Nanobody designs against a DUF4864 domain-containing protein

The starting design was a 122-residue nanobody modelled against a DUF4864 domain-containing protein from Alphaproteobacteria. It sat across a helical surface and a neighbouring strand, making contact through all three CDRs. All structures and binding effects here were computed predictions, and none was measured.

Target sequence: MRYVIALLLAISLAPAGLRAQGSEIPDVIRDQISAFQADDFTAAFDHASPTIKRLFGTPERFGQMVQSGYPMVYRPADVQMLDLREMGAARIQRVMIRDAEGRLHFLDYQMIPSDAGWQIDGVQIVRDGQVGA

Starting nanobody: QVQLQESGGGSVQPGGSLTLSCAASGYAYFPLDDGWFRQAPGKENEGVAAIDYFDGSTTYADSVKGRFTISRDNAKDTVYLRMNSLKPEDTAIYYCASLRFDLNSWKAENYWGQGTQVTVSS

In silico complex, binder last:
């Protein structure tokens, strides 16, 4: 009889990771892009998933990849969040980026959950079957 | 998809020199590490030289150190192996290899050339 009541009081504590809900997906992506605009590759790299962090090892290597492969992400003129779709525990956030020349790019950000919030695990440039300039 | 094309192989006398080239073609990739490997008849594949894309640092097998030089032309996306003071034991098929980050899948993959023969004999 007495032993049942003591266990119920321990359940009310939330793990620190659960209550530390971070930024929403659009905020994470905007924060990373802002970090690139400030050449703060450490802050930008912190948003990358553990797999991407291991692969590049340093913020500087990651920053070189982004500058080379995603110049529209490195220096956008405008960023607009579009549809968000589910993919299991992950989410795909479509983002429209206008570059400095006024060209539009559509990118799918693959977002994975973590204790510290959403992390960026992939970015795919969405093409309509043609190679963009 | 990345394609690697080797050139510059051939036959030389001992003490001679050759320069191998490995030109990459394709799109939507970021180079991470480039290298040369070789396989002599009856032997296992051996790493010869490697170069880091980011800082240009190089490593060499002990058997080629001081004789071979790896370099990279980033604008041409081409890797070179300059081979000096060639010895009969350098006879092998030489393969270029590149570890590349795929910008569409966000995965790193190894790509290999078809190989080029180097023969050192008197």
């Amino acid at each position: 009889m007495r032993y049942v009541i003591a266990l119920l009081l321990a359940i009310s504590l939330a793990p620190a990771g659960l209550r530390a809900q971070g930024s929403e997906i659009p905020d994470v992506i905007r924060d990373q892009i802002s970090a690139f605009q400030a050449d703060d590759f450490t802050a930008a790299f912190d948003h990358a998933s553990p797999t991407i962090k291991r692969l590049f090892g340093t913020p500087e290597r990651f920053g070189q990849m982004v500058q080379s492969g995603y110049p529209m992400v490195y220096r956008p003129a405008d960023v607009q969040m579009l549809d968000l779709r589910e993919m299991g525990a992950a989410r795909i956030q479509r983002v429209m980026i206008r570059d400095a020349e006024g060209r539009l790019h559509f990118l799918d950000y693959q977002m994975i959950p973590s204790d510290a919030g959403w992390q960026i695990d992939g970015v795919q440039i969405v093409r309509d079957g043609q190679v963009g300039a | 998809q990345v394609q690697l094309q080797e050139s510059g192989g051939g036959s030389v006398q001992p003490g001679g020199s050759l320069t191998l080239s490995c030109a990459a073609s394709g799109y939507a990739y970021f180079p991470l590490d480039d290298g040369w490997f070789r396989q002599a008849p009856g032997k296992e594949n051996e790493g010869v030289a490697a170069i880091d894309y980011f800082d240009g640092s190089t490593t060499y097998a002990d058997s080629v150190k001081g004789r071979f030089t790896i370099s990279r032309d980033n604008a041409k996306d081409t890797v070179y192996l300059r081979m000096n003071s060639l010895k009969p034991e350098d006879t092998a098929i030489y393969y270029c290899a590149s570890l590349r980050f795929d910008l569409n899948s966000w995965k790193a993959e190894n790509y290999w050339g078809q190989g080029t023969q180097v023969t050192v004999s008197s």

Numbering runs sequentially along each chain, without an antibody scheme. In CDR1, F30 lay against target F56, Q64, M65 and S68, and L32 against target L55 and F56. In CDR2, D52 formed a salt bridge with target R61, beside F54. CDR3 set F101, L103, W106 and A108 on a largely hydrophobic patch running from target L55 to Y70 and the strand around V123. Every swap below was in the nanobody, and each mutant was built on and compared with the working design, the best one up to that point.

Mutant 1 combined F101L, L103R and N104G in CDR3. F101 had rested on target I52, L55, F56 and M65. L103 had touched target M65, G69 and Y70, with a backbone hydrogen bond to Y70, while N104 only grazed target Q124 and R127. The set was predicted to hurt binding badly, and no reliable pose emerged. Arginine may have suited the hydrophobic site at 103 poorly, but the swaps could not be separated.

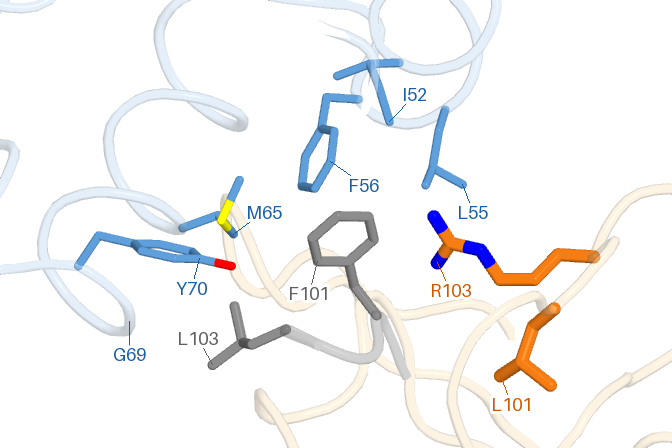
L103R and F101L, laid onto the earlier pose near target F56, M65 and Y70, with old side chains gray, new ones orange and target residues blue. Dashes in these pictures mark polar contacts in a single prediction; the text follows the consensus of the predictions, so the two can differ.

Mutant 2 made the CDR3 swaps F101L, D102S, N104G and N110D. F101 lay on the target helices and N104 at the edge of the interface, while D102 and N110 had no steady contact. This mutant was predicted to bind far less strongly than the working design. Its placement was uncertain, so losing the F101 ring was only one possible cause.

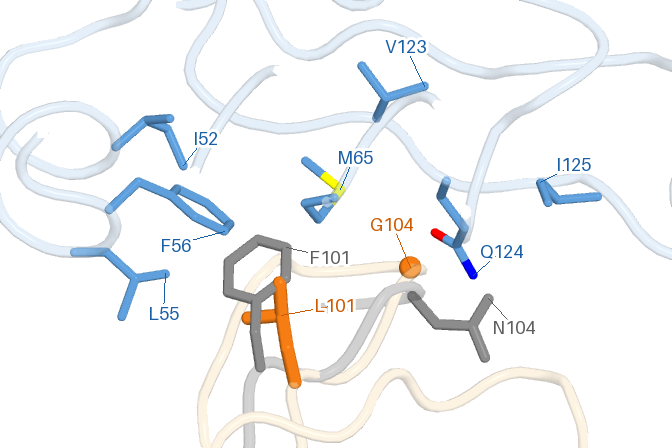
F101L and N104G with target I52, L55, F56, M65 and V123 to I125.

Mutant 3 carried F30I, D52E and A108E, one in each CDR. F30 had covered the helix around target M65, D52 had paired with target R61, and A108 had touched target L55. Together they gave much looser predicted binding and no dependable pose. Removing a ring, lengthening a salt-bridge partner and placing a charge beside a leucine could each have contributed.

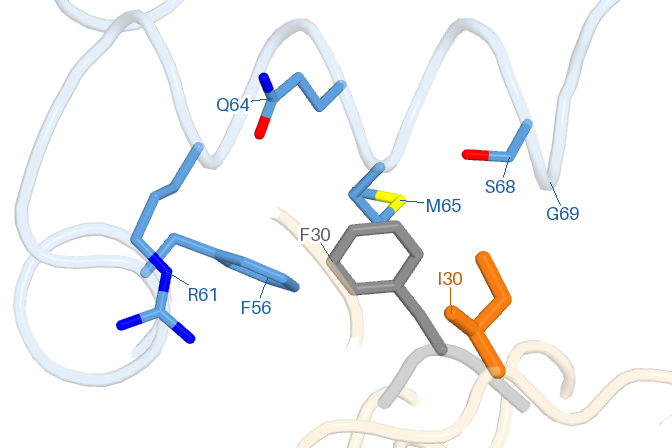
F30I with target F56, R61, Q64, M65, S68 and G69.

Mutant 4 brought together F54M, L103I and N104F. F54 had leaned on target E60, R61 and Q64, L103 had sat by target Y70, and N104 had brushed the strand. Predicted binding fell sharply, and the complex could not be placed with confidence. All the new residues were hydrophobic, which suggested that shape mattered as well.

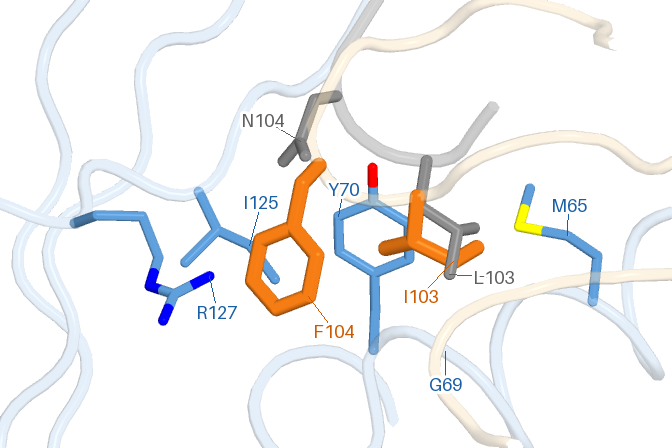
L103I and N104F with target M65, G69, Y70, I125 and R127.

Mutant 5 was D102N alone, at a CDR3 position with no steady target contact. It was predicted to bind more strongly and became the working design. N102 made no steady contact either, so the contacts did not explain the gain. Removing the negative charge may have helped the loop conformation or the approach to the target.

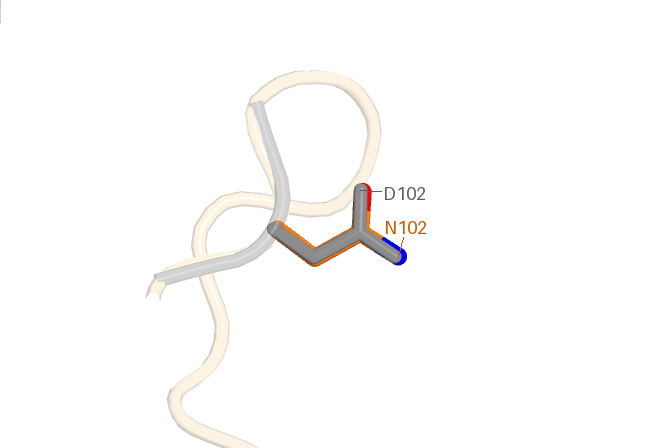
D102N, with no target residue close enough to be drawn.

Mutant 6 tested F101L alone, replacing the ring that lay on target I52, L55, F56 and M65. The swap produced much looser predicted binding. L101 kept the rest of that patch but no longer reached I52, and nanobody W106 traded its contact with target D121 for one with M65. In this form of CDR3, leucine probably filled the space less well than phenylalanine.

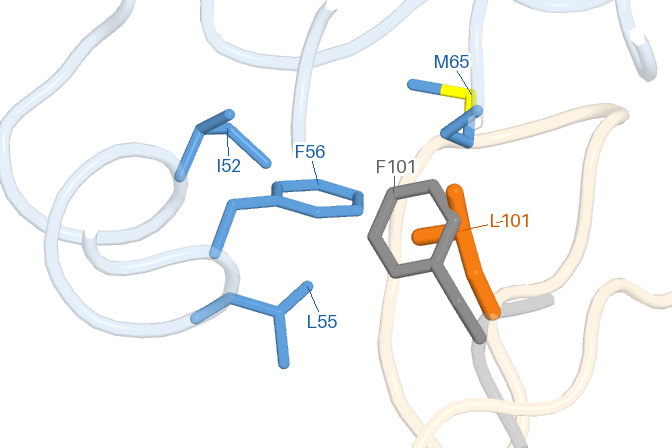
F101L with target I52, L55, F56 and M65.

Mutant 7 combined F30T, F54Y and N104L. In the working design, F30 touched target Q64, M65 and S68, F54 touched target F56, R61 and Q64, and N104 skimmed target Q124. The computed effect on binding was strongly harmful, with no trustworthy pose. The small, polar threonine may have left the helix uncovered, though the other swaps could also have been responsible.

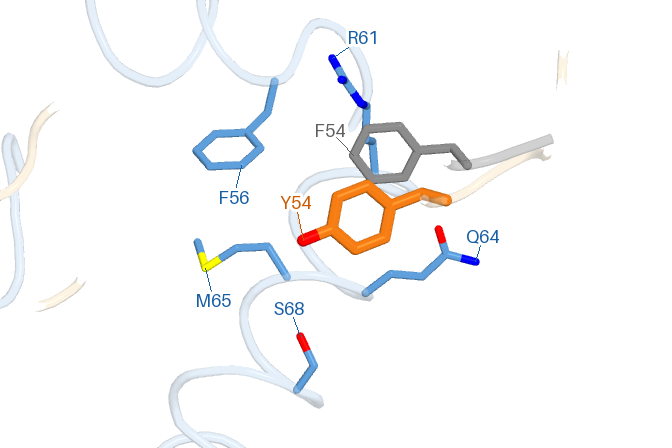
F54Y with target F56, R61, Q64, M65 and S68.

Mutant 8 carried A28G, F101L, N104G and K107R. A28 and K107 had no steady contact, F101 lay on the hydrophobic patch, and N104 was just within reach of target Q124. It was predicted to bind far less strongly than the working design and had no reliable pose. The accompanying swaps apparently did not offset the cost of F101L.

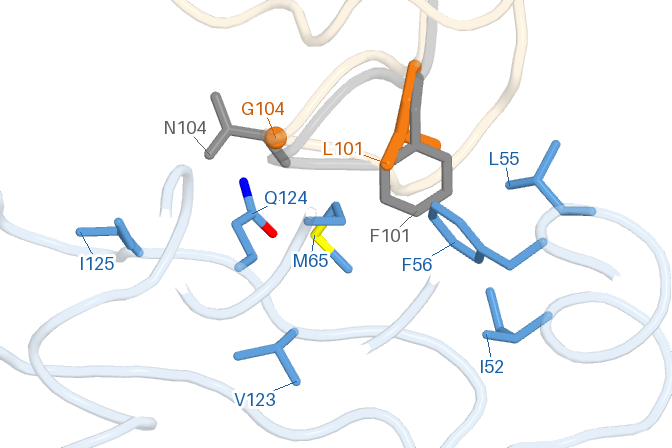
F101L and N104G with target I52, L55, F56, M65 and V123 to I125.

Mutant 9 joined F101L and N104G to W106F. F101 and N104 sat as before, while W106 spanned target I52, F62, Y70 and I120 to V123 and hydrogen-bonded to Y70. Predicted binding was about equivalent, so the working design stayed. L101 touched only target M65, and F106 kept target I52, Y70, G122 and V123. Nanobody L32 lost its contacts and D52 its salt bridge. In exchange, L103 packed against target I125 and formed a backbone-to-backbone hydrogen bond with it, and S105 gained a backbone hydrogen bond to target Q124. Glycine's flexibility and the smaller side chains may have let CDR3 settle against the strand, balancing the losses.

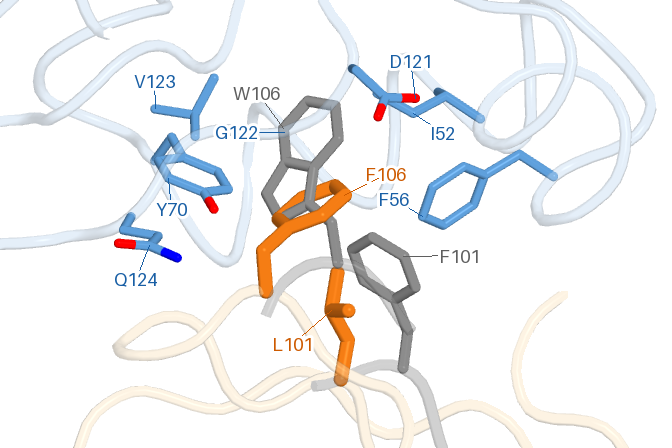
W106F and F101L with target I52, F56, Y70 and D121 to Q124.

Mutant 10 isolated W106F, at the tryptophan lying between target I52, Y70 and the strand. The swap was predicted to hurt binding. F106 lost target F62 and I120 and, lacking the indole NH, the hydrogen bond to Y70. Nanobody F101 also slipped off target I52. No new strand bonds appeared, so the smaller ring probably gave up contact with nothing in return.

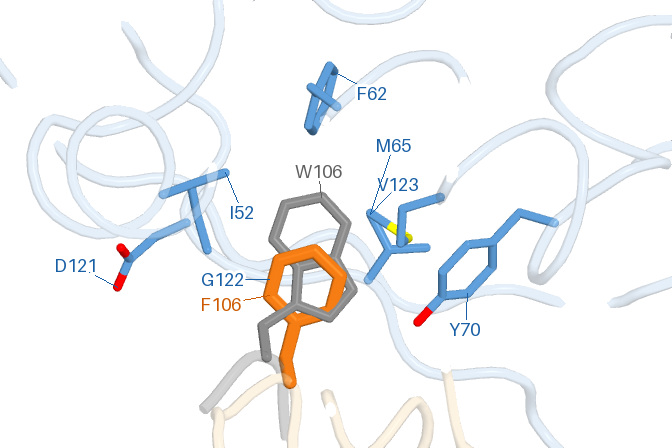
W106F with target I52, F62, M65, Y70 and D121 to V123.

Mutant 11 made Y29F, Y53F, N102D and N104S. Of the old residues, only N104 touched the target, lightly, at Q124. The mutant was predicted to bind far less strongly. S104 gained a backbone hydrogen bond to Q124 and the others still made no steady contact, leaving the drop unexplained by contacts. N102D reversed an earlier gain and probably accounted for part of it.

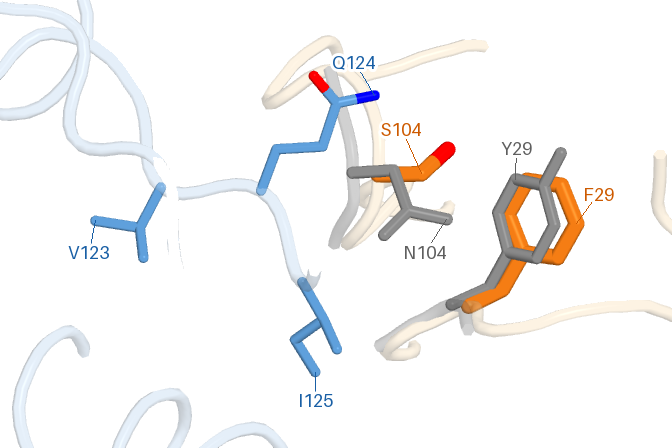
N104S and Y29F with target V123, Q124 and I125.

Mutant 12 combined F101L, N104G, W106F and A108V. F101 and W106 had covered the hydrophobic patch, N104 had grazed target Q124, and A108 had touched target L55. The set produced tighter predicted binding and became the working design. As in mutant 9, L103 bonded to the backbone of target I125, S105 bonded to target Q124, and L32 lost its contacts, but here the D52 salt bridge survived. L101 only brushed target F56 and M65, L103 left M65, and F106 lay on target I52, G122 and V123. A108V was the sole difference from mutant 9, so it tipped the balance in this setting, probably because valine offered more nonpolar surface to L55. Two swaps that were unfavorable singly had thus become part of a favorable set.

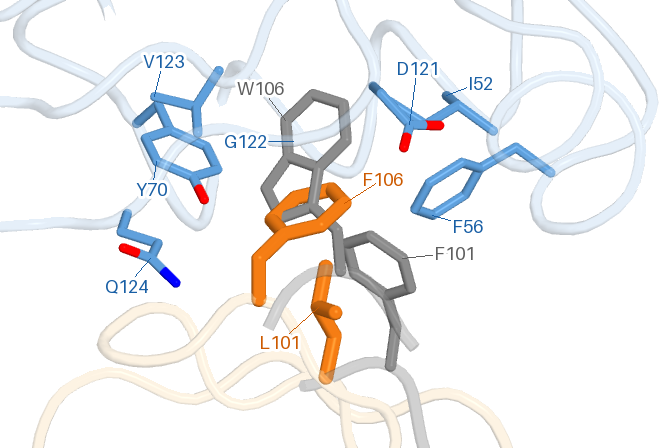
W106F and F101L with target I52, F56, Y70 and D121 to Q124.

Mutant 13 carried Y27L, F30L, D52E and F106V. Y27 had skimmed target I125, F30 had covered target Q64, M65 and S68, D52 had paired with target R61, and F106 had bridged target I52 and the strand. These swaps were predicted to hurt binding severely and left no dependable pose. Shrinking two packed rings was a plausible cause, as was the longer acid at 52.

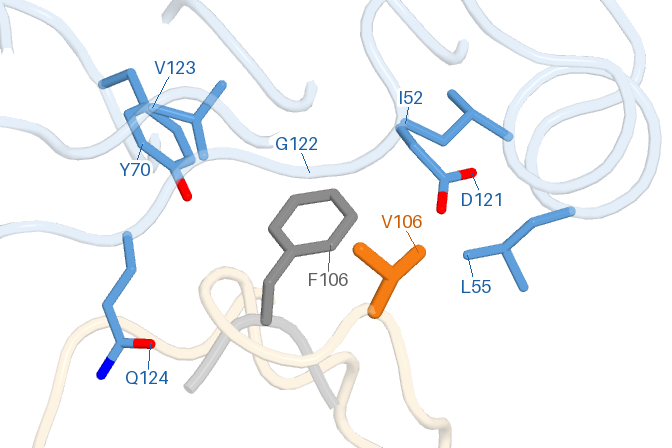
F106V with target I52, L55, Y70 and D121 to Q124.

Mutant 14 was F54E alone, replacing the CDR2 ring on target F56, R61 and Q64. It was predicted to bind far less strongly than the working design. E54 formed a salt bridge with R61 but lost F56 and Q64, and nanobody D55 lost its own bridge to R61. L101 and L103 gained some helix contact, while F30 left target S68 and L103 lost its bond to target I125. The new acid seemed merely to displace an existing partner of R61, at the price of the ring's packing.

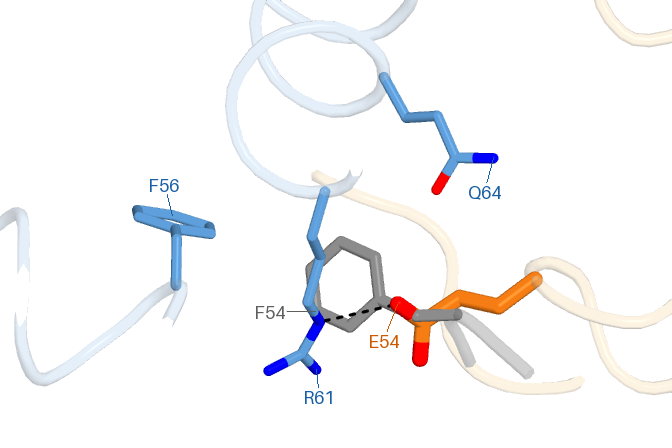
F54E with target F56, R61 and Q64.

Mutant 15 made Y53L, L101R, L103Y and S105T. Y53 had grazed target S68, and L101 target F56 and M65. L103 had packed on target G69, Y70 and I125, and both it and S105 had hydrogen-bonded to the strand. The result was much looser predicted binding, without a reliable pose. A charge on the hydrophobic patch or extra bulk at 103 may have unseated CDR3.

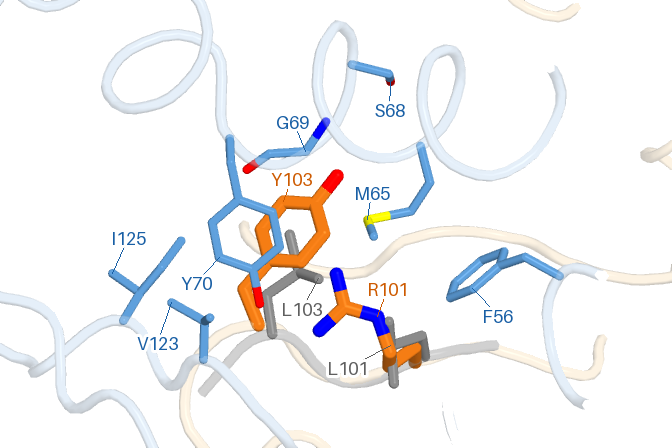
L103Y and L101R, laid onto the earlier pose near target F56, M65, Y70 and I125.

Mutant 16 tested F54V alone, again at the ring against target F56, R61 and Q64. The swap was predicted to be very damaging to binding, and the pose became uncertain. Together with F54E, this suggested that the site needed the reach and flat face of a ring, which a short hydrophobic side chain could not supply.

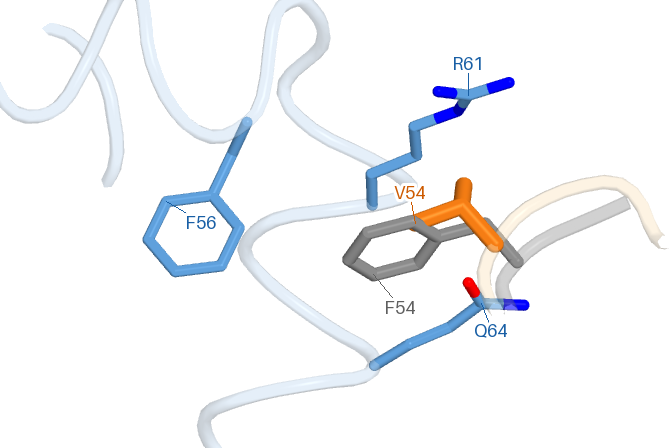
F54V, laid onto the earlier pose near target F56, R61 and Q64.

Mutant 17 combined Y27G and A28G in CDR1 with L99R in CDR3. Y27 had lightly touched target I125, and the other two had no steady contact. It was predicted to bind more strongly and became the working design. Neither glycine held a contact, and R99 only grazed target L55. The backbone bond to target I125 passed from L103 to G104, and L103 left I125 and gained a backbone hydrogen bond to target Y70. F106 gained target M65 and lost V123. The benefit may have come from this reseating of CDR3, but no single swap could be credited.

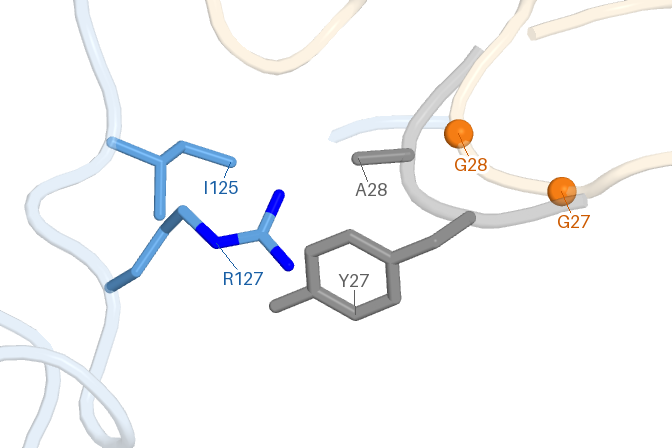
Y27G and A28G with target I125 and R127.

Mutant 17 was the best design overall, with a confidently modelled interface and far stronger predicted binding than the start. It carried Y27G, A28G, L99R, F101L, D102N, N104G, W106F and A108V.

Final nanobody: QVQLQESGGGSVQPGGSLTLSCAASGGGYFPLDDGWFRQAPGKENEGVAAIDYFDGSTTYADSVKGRFTISRDNAKDTVYLRMNSLKPEDTAIYYCASRRLNLGSFKVENYWGQGTQVTVSS

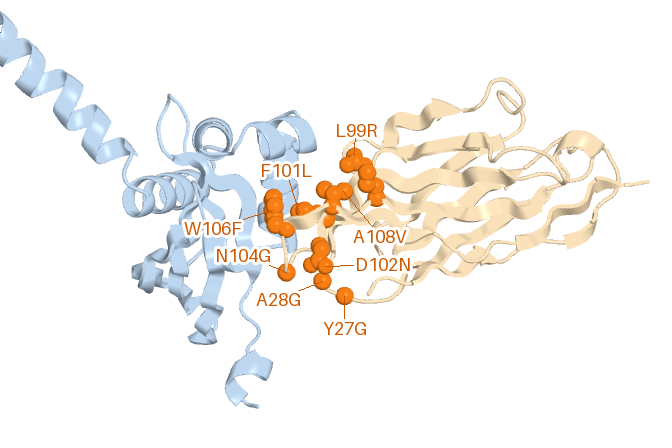
The final complex, with the target pale blue, the nanobody pale orange and the side chains that differ from the start as orange spheres.

On the target's helical face, the predictions favored phenylalanine at nanobody position 54, against F56, R61 and Q64, with nanobody D52 and D55 pairing with R61. F30, on target Q64, M65 and S68, also looked worth keeping, though it and D52 were only ever changed alongside other swaps. In CDR3 they favored hydrophobic side chains fitted as a set: L101 on target M65, L103 on G69 and Y70, F106 among I52, M65, Y70 and G122, and V108 on L55. The preferred loop also had neutral asparagine at 102 and glycine at 104, whose backbone bonded to target I125.

The predictions disfavored acidic or small side chains at 54, and shrinking 101 or 106 without the accompanying CDR3 swaps. With less certainty, since the evidence came from combined swaps, they also argued against charges at 101, 103 and 108, where the nanobody met the target's hydrophobic patch.